Client: The target is Sentrin from Giardia intestinalis: MDDEGDVPPIERKPEAEVKPEQAQKIMIKVSDEHENAICFKVKMTTALSKVFDAYCSKNSLQRGDVRFYFNGARVSDTATPKSLDMAENDIIEVMRNQIGGH

The starting binder is a nanobody, numbered sequentially along its chain: EVQLLESGGGEVQPGGSLRLSCAASGFTISDYDQSWYRQAPGKQREWVSTIYKDGTTLYAESVKGRFTISRDNAKNTLYLQMSSLRAEDTAVYYCATYVPLSDGDISEVLTYWGQGTLVTVKP

Computed backbone of the complex, before any changes:
Amino acid sequence: MDDEGDVPPIERKPEAEVKPEQAQKIMIKVSDEHENAICFKVKMTTALSKVFDAYCSKNSLQRGDVRFYFNGARVSDTATPKSLDMAENDIIEVMRNQIGGH
Amino acid sequence: EVQLLESGGGEVQPGGSLRLSCAASGFTISDYDQSWYRQAPGKQREWVSTIYKDGTTLYAESVKGRFTISRDNAKNTLYLQMSSLRAEDTAVYYCATYVPLSDGDISEVLTYWGQGTLVTVKP
């Protein structure tokens, strides 16, 4: 029972650089399956629910009729670009609720 | 009022170079972010490059090292210098500008597109 697991430590770098001088904003796109997209500039710490409200208002949709997804996961109303680790030009997909059955 | 007019497309041999221009009117390009996109026949529109308001640039992996985005603020014109062109670069190229509607924590961004300019790289 001796030593030999001598795997060196893996140095990990931060996944994102933080700019300490100012609140960072990114451009993101909110797009449905029909290529109807709206672009938003959003501070990294702003709740995405504000973006979703604006998208729905512009397209005359009710919030209950759509769902928003990022990287295949449904986005909660409290999520922020920071909490989702979003980057410039990332896309949030909008899916309309389908009529059940057919 | 906001208009973008692309020019500079044409036919070129593989390995050749082209410079695309996108003349802007109705706004000052240095106040906003701009991008180039392209769309090949039968394919979805593809992002190529972005230049931010602060002059920082980003490139799609497929064009890194071959394409350069830039602006001439005195002429209010966006450029895409393309070199080492390949057949897969054949597409209609579009410029776009992004105009935020407000200064708050969130702003809808209006996207304005040019009409496109065709680049054909001969086989």

Consultant: All structures and binding effects discussed here are computed predictions, not experimental measurements.

Client: The first mutant combines Y52R, D105F and E108I. What do those binder residues touch, and what happens?

Consultant: Tyr52 in CDR2 grazes target Glu88. In CDR3, Asp105 makes a backbone hydrogen bond and a salt bridge with target Lys43 and touches Thr46, while Glu108 lies against target Ile38 and Phe40 and pairs with Lys58. Predicted affinity falls, so the start remains the running best. The mutant cannot be placed reliably on the target. Removing acids that face lysines is a plausible cause, though the substitutions cannot be judged separately.

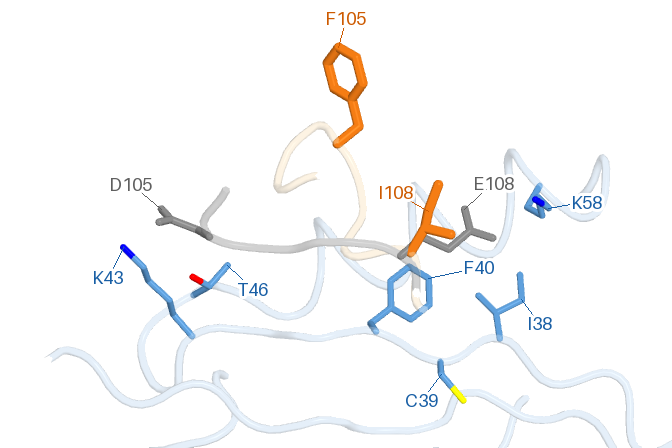
E108I and D105F, laid onto the earlier pose near target Ile38, Phe40, Lys43 and Lys58, with old side chains gray, new ones orange and target residues blue. These views use one predicted model apiece and draw its polar contacts as dashes; the description keeps to bonds found in a majority of the models.

Client: What about I106V on its own?

Consultant: Ile106 in CDR3 rests against the target's helical residues Lys50 and Val51. With valine, predicted affinity rises, making this the running best. Val106 keeps those neighbours and adds target Phe40, and binder Tyr52 gains a hydrogen bond to target Glu88. The smaller hydrophobic side chain may settle more easily between helix and strand.

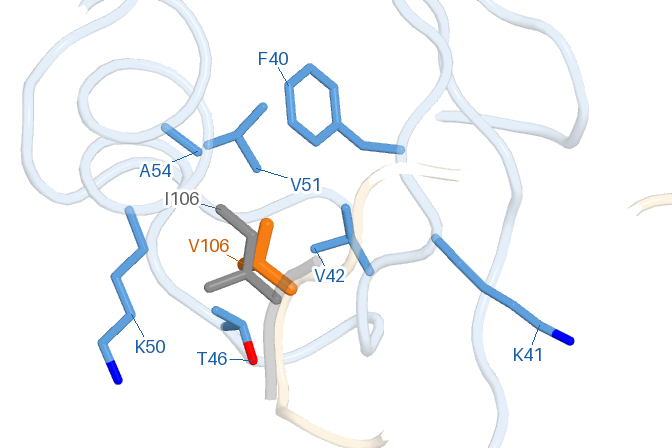
I106V with target Phe40, Val42, Lys50 and Val51.

Client: How do D54Q, Y98L and V106M fare together?

Consultant: Asp54 in CDR2 has no lasting target contact, Tyr98 in CDR3 leans on target Met27, and Val106 meets target Phe40, Lys50 and Val51. Predicted affinity rises, and all three substitutions carry forward. Gln54 stays free, Leu98 still touches Met27, and Met106 loses Val51. Leucine may suit the flexible, nonpolar methionine, but the contacts do not show which change helps.

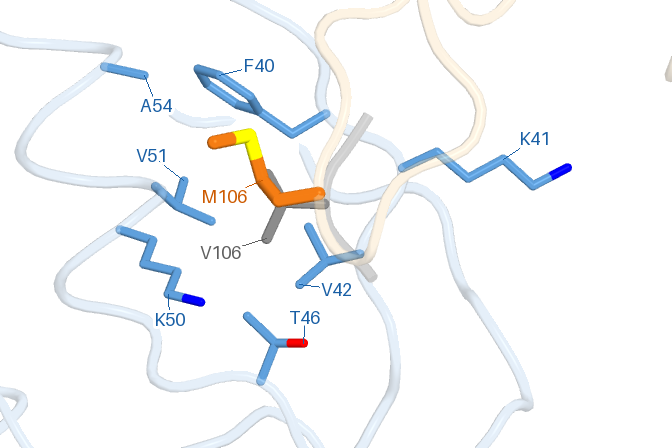
V106M with target Phe40, Lys50 and Val51.

Client: What do G104Q and D105Y do?

Consultant: In CDR3, the Gly104 backbone hydrogen-bonds to target Lys25, and Asp105 engages target Lys43 and Thr46. Predicted affinity falls sharply, and neither substitution is kept. No dependable binding geometry emerges. Glycine may allow a loop shape that glutamine resists, and tyrosine removes a negative charge beside target lysines; either could contribute.

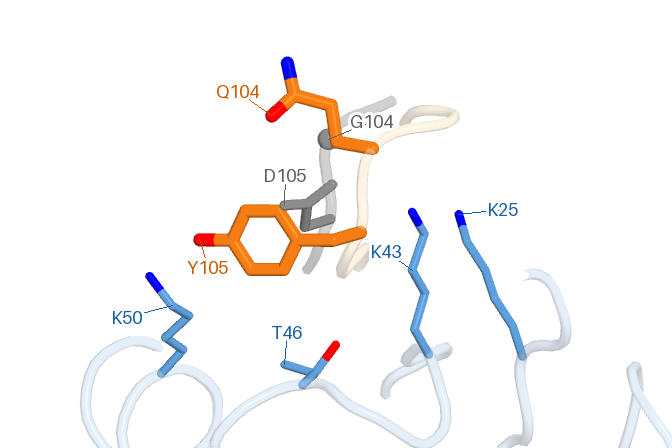
G104Q and D105Y with target Lys25, Lys43, Thr46 and Lys50.

Client: And M106V with T111I?

Consultant: Met106 contacts target Phe40 and Lys50, while Thr111 in CDR3 has no stable partner. This pair raises predicted affinity and becomes the running best. The binder shifts, with Val106 nestling among target Phe40, Val42, Lys50 and Val51, and Ile111 reaching target Met27. Binder Asp105 gains a salt bridge to Lys50 while losing its packing against target Lys43. Better hydrophobic fit at either site could explain the gain.

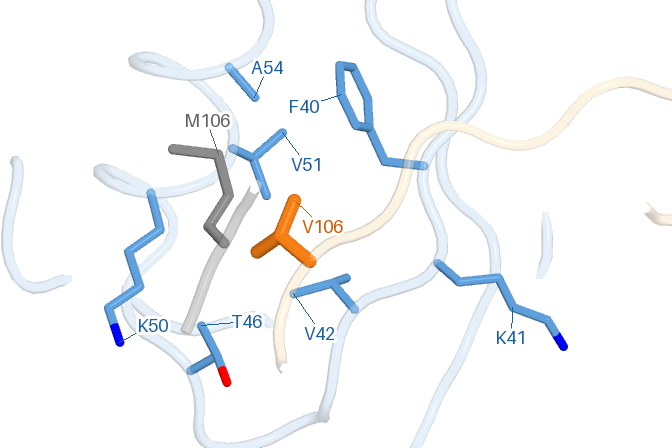
M106V with target Phe40, Val42, Lys50 and Val51.

Client: What is the effect of K53S?

Consultant: Lys53 in CDR2 makes no persistent contact with the target. Predicted affinity is essentially unchanged, so the running best keeps lysine. Serine finds no partner either, which suggests that this side chain contributes little to the interface.

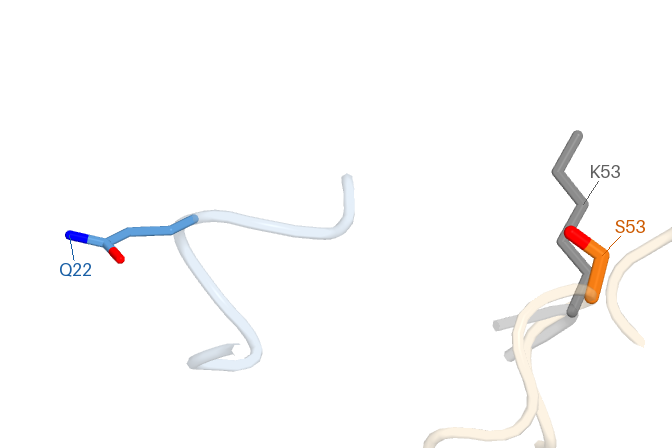
K53S with target Gln22.

Client: How about L58Y?

Consultant: Leu58 in CDR2 only brushes target Glu88. Here predicted affinity falls, and leucine stays. Tyr58 forms a hydrogen bond to target Gln24, but packing is lost between binder Tyr37 and target Asn89, and between binder Ile111 and target Met27. Accommodating the larger ring may cost more elsewhere than the new bond returns.

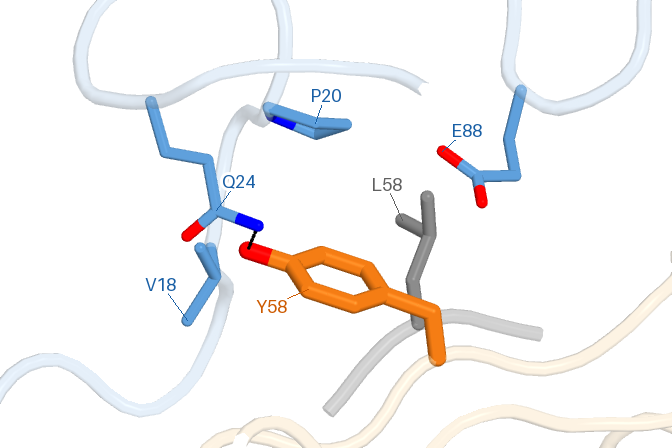
L58Y with target Val18, Pro20, Gln24 and Glu88.

Client: What happens with L98H and E108D?

Consultant: Leu98 sits against target Met27, and Glu108 lies along target Ile38 and Phe40 while pairing with Lys58. There is a large fall in predicted affinity, so the running best stands. His98 touches target Met27 and Lys41. Asp108 retains the salt bridge but loses Ile38 and Phe40. That lost packing is a likely cause, although this mutant cannot separate it from placing a more polar histidine beside methionine.

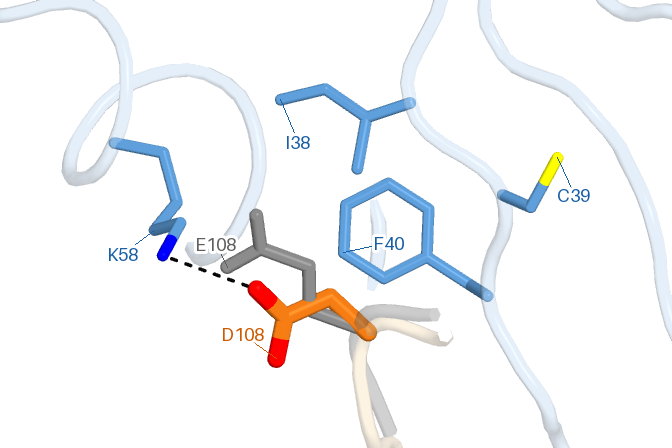
E108D with target Ile38, Cys39, Phe40 and Lys58.

Client: What does T50P do?

Consultant: Thr50 in CDR2 makes slight contact with target Glu88. Proline lowers predicted affinity and is not kept. Pro50 has no consistent target contact, but so small a loss hardly explains the result. Proline lacks a backbone amide hydrogen and restricts backbone angles, so it may disturb the binder's own strand.

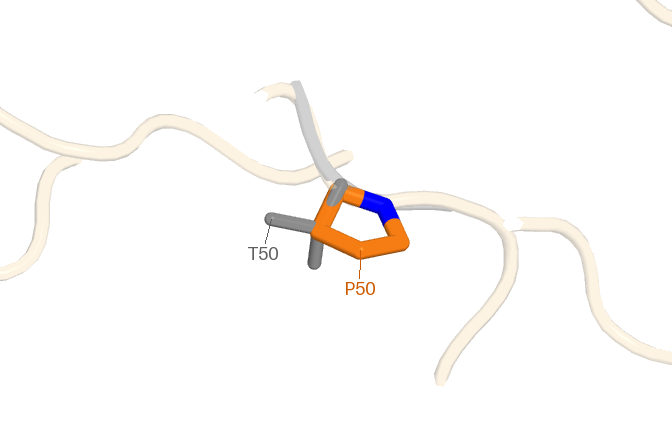
T50P, with the old binder laid onto the new pose and no target residue close enough to draw.

Client: And T56M?

Consultant: Thr56, also in CDR2, has no regular partner on the target. Predicted affinity holds about level, and threonine stays. The longer Met56 reaches target Gln24, but touching a polar residue at the rim probably buries too little nonpolar surface to matter.

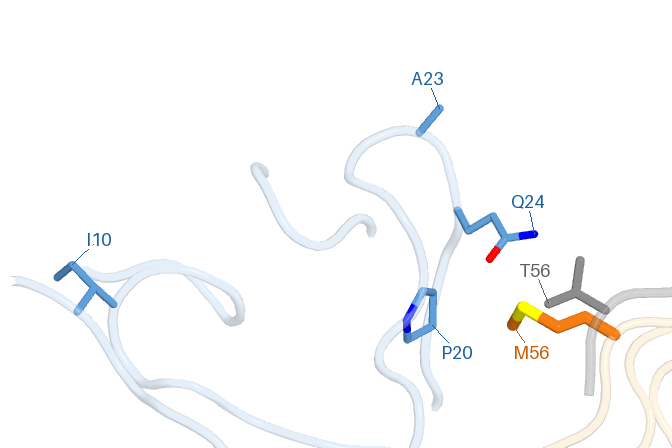
T56M with target Ile10, Pro20, Ala23 and Gln24.

Client: How does E108D behave alone?

Consultant: Glu108 spans target Ile38 and Phe40 and forms a salt bridge with Lys58. Predicted affinity falls steeply, so glutamate is retained. Asp108 still pairs with Lys58 and now presses against it, but no longer touches Ile38 or Phe40. Removing one methylene is thus enough for a large loss without any change at binder position 98. Glutamate's length apparently lets it cover the hydrophobic strand surface while delivering its charge to the helix.

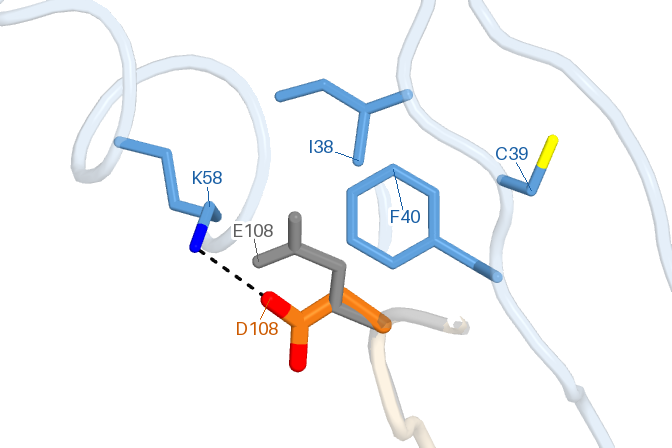
E108D with target Ile38, Phe40 and Lys58.

Client: What about T50R together with T56I?

Consultant: Thr50 skims target Glu88, and Thr56 has no firm contact. The mutant's predicted affinity falls, and both threonines stay. Arg50 forms a salt bridge with Glu88 but also approaches the positive target Lys41, while Ile56 just grazes target Val18. Binder Tyr52 trades its hydrogen bond to Glu88 for one to the backbone of target Lys25. Charge repulsion may outweigh the new ion pair, though arginine's effect is not isolated.

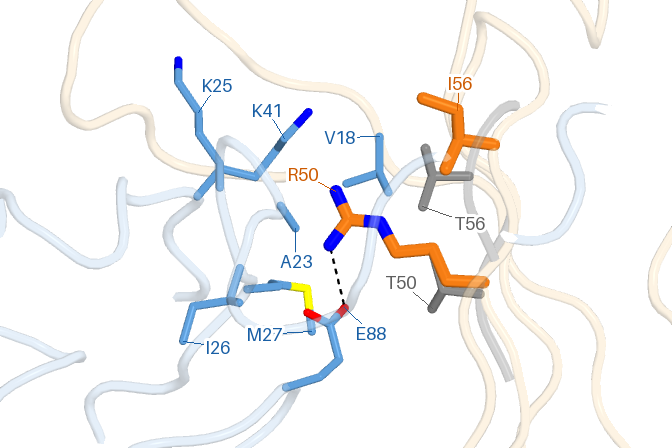
T50R and T56I with target Val18, Lys25, Lys41 and Glu88.

Client: What comes of S107V?

Consultant: Ser107 in CDR3 pairs backbone to backbone with target Lys41. Predicted affinity barely moves, and the running best keeps serine. Val107 preserves that hydrogen bond, which probably depends little on the side chain. Binder Asp105 loses its hydrogen bond and salt bridge to target Lys43, however, and binder Val109 loses target Phe40. The contacts do not explain why those losses are tolerated.

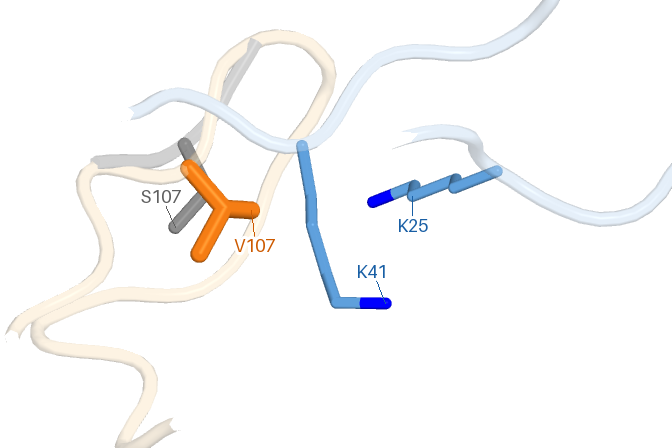
S107V with target Lys25 and Lys41.

Client: How do Y52I and V106F fare?

Consultant: Tyr52 hydrogen-bonds to target Glu88, and Val106 sits among target Phe40, Val42, Lys50 and Val51. Together the substitutions lower predicted affinity, so neither carries forward. The binder shifts, Ile52 has no lasting contact, and Phe106 adds target Ala54 to valine's neighbours. Binder Asp105 loses its Lys50 salt bridge and gains a backbone hydrogen bond to target Thr46. From this mutant alone, either substitution could be responsible.

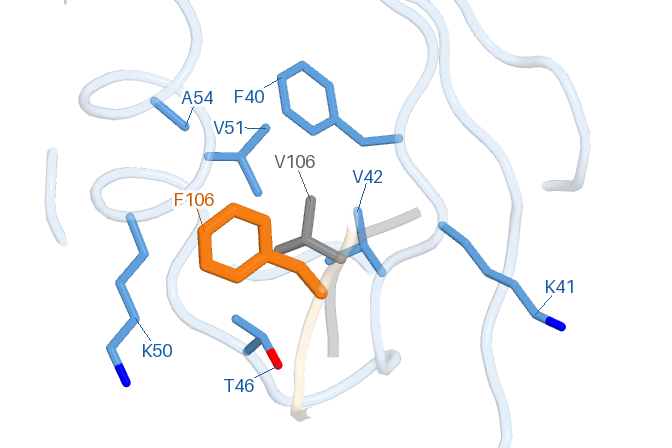
V106F with target Phe40, Val42, Lys50, Val51 and Ala54.

Client: What about G55I?

Consultant: Gly55 in CDR2 does not steadily touch the target. Predicted affinity stays about the same, and glycine remains. Ile55 makes no stable contact either, so the loop seems to accept the added bulk without putting it to use.

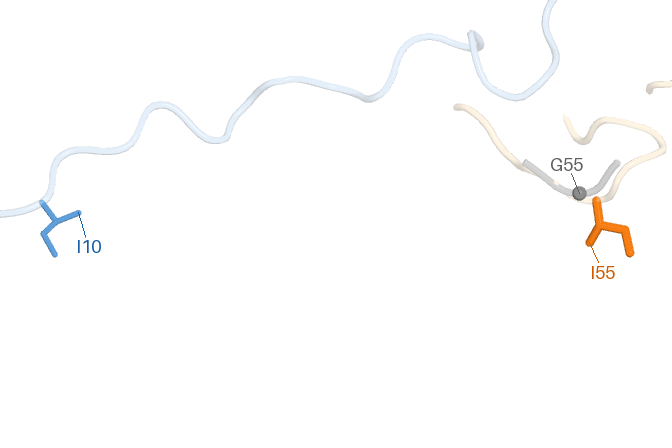
G55I with target Ile10.

Client: And K53N paired with V106F?

Consultant: Lys53 has no target partner, while Val106 occupies the patch formed by target Phe40, Val42, Lys50 and Val51. There is no clear change in predicted affinity, so the running best stands. Asn53 stays unengaged, Phe106 again reaches target Ala54, and binder Asp105 again exchanges the Lys50 salt bridge for a backbone bond to target Thr46. Phenylalanine therefore looks tolerable, which points to Y52I, or its combination with V106F, as the source of the earlier fall.

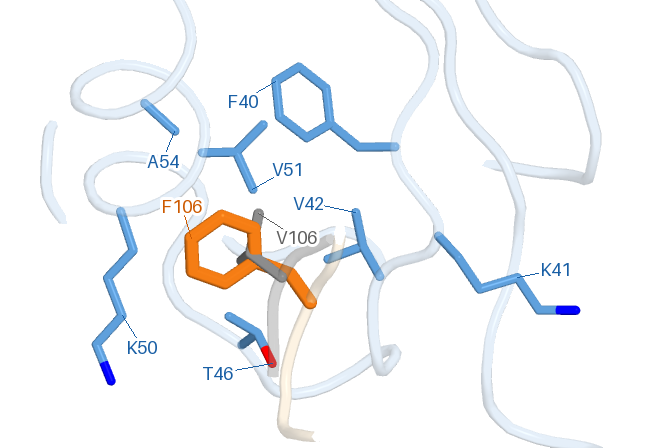
V106F with target Phe40, Thr46, Lys50, Val51 and Ala54.

Client: What happens with I51Y and V109Q?

Consultant: Ile51 in CDR2 makes no sustained target contact. Val109 in CDR3 touches target Met27, Cys39, Phe40 and Lys41, and shares a backbone hydrogen bond with Cys39. Predicted affinity falls, and the pair is dropped. Tyr51 finds no partner, Gln109 keeps the other contacts but loses Met27, and binder Asp105 loses its backbone bond to target Lys43. A polar amide probably suits this site less well than valine, though Tyr51 might also disturb the binder's fold.

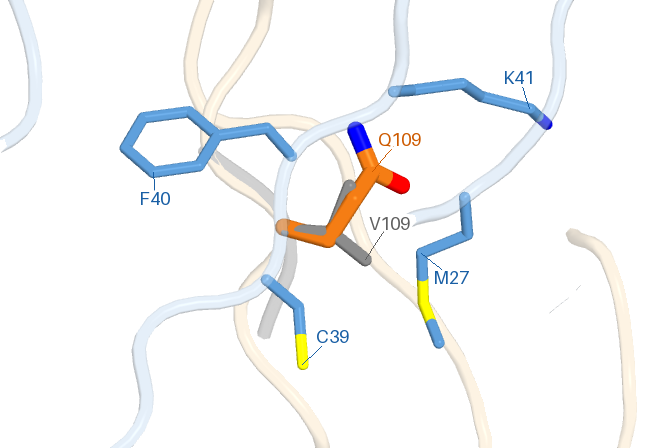
V109Q with target Met27, Cys39, Phe40 and Lys41.

Client: What does Y52L do?

Consultant: Tyr52 offers a hydrogen bond to target Glu88. With leucine, predicted affinity is roughly unchanged, so tyrosine stays. Leu52 rests against target Gln24, and binder Gln44 gains a hydrogen bond to target Glu35. The Glu88 bond thus appears replaceable, and its loss alone is unlikely to explain the mutant containing Y52I.

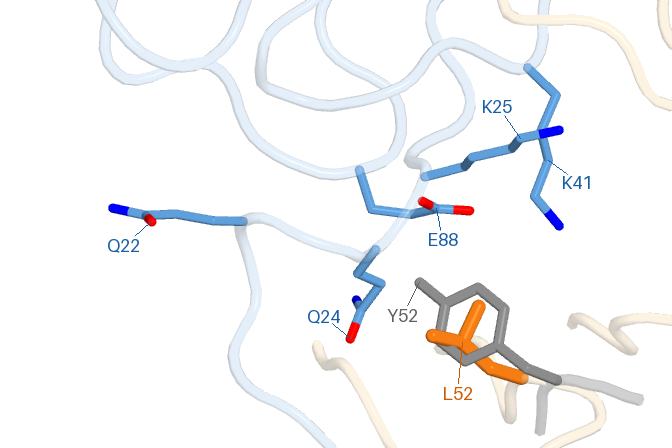
Y52L with target Gln24, Lys25, Lys41 and Glu88.

Client: Which design is best overall?

Consultant: It is the running best reached with M106V and T111I, which differs from the start by D54Q, Y98L, I106V and T111I. Its predicted affinity is far higher than the start's, with moderate confidence in the modelled interface.

Its sequence is: EVQLLESGGGEVQPGGSLRLSCAASGFTISDYDQSWYRQAPGKQREWVSTIYKQGTTLYAESVKGRFTISRDNAKNTLYLQMSSLRAEDTAVYYCATLVPLSDGDVSEVLIYWGQGTLVTVKP

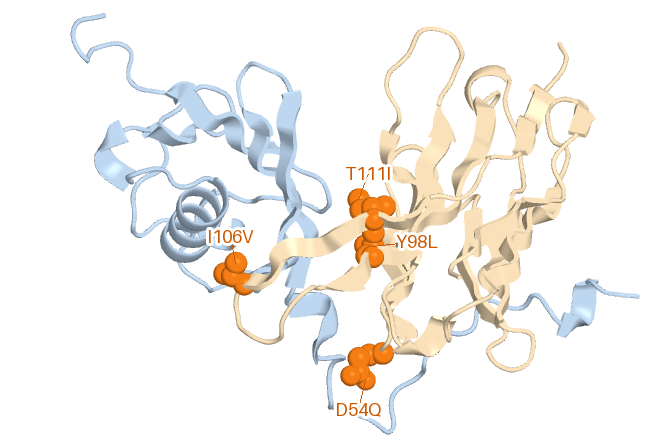
The whole final complex, with the target pale blue, the binder pale orange and the side chains that differ from the start as orange spheres.

Client: So what does this target want from a binder?

Consultant: The predictions favor a CDR3 that runs along the target's strand, with the backbones of binder Asp105, Ser107 and Val109 bonding to target Lys43, Lys41 and Cys39. Acidic side chains complement the surrounding lysines: binder Asp33 meets target Lys41, Asp105 meets Lys43 and Lys50, and Glu108 meets Lys58. The clearest preference is for glutamate at 108, which is long enough to cover target Ile38 and Phe40 as well.

They also favor a hydrophobic residue at binder position 106, where valine outperforms isoleucine and phenylalanine shows no evident advantage. Aliphatic Leu98, Val109 and Ile111 surround target Met27, although their individual contributions are not isolated. Binder framework residues Tyr37 and Trp47, together with Tyr52, cover the target's Glu88 and Asn89 loop.

The predictions argue against shortening Glu108, placing proline at binder position 50 or putting tyrosine at 58. Combined mutants also caution against bulky replacements for Gly104 and Asp105, a polar residue at 109, and arginine at 50 near target Lys41. Substitutions at binder positions 53, 55 and 56 offer little, so the predictions favor preserving CDR3's fit over adding contacts at the rim.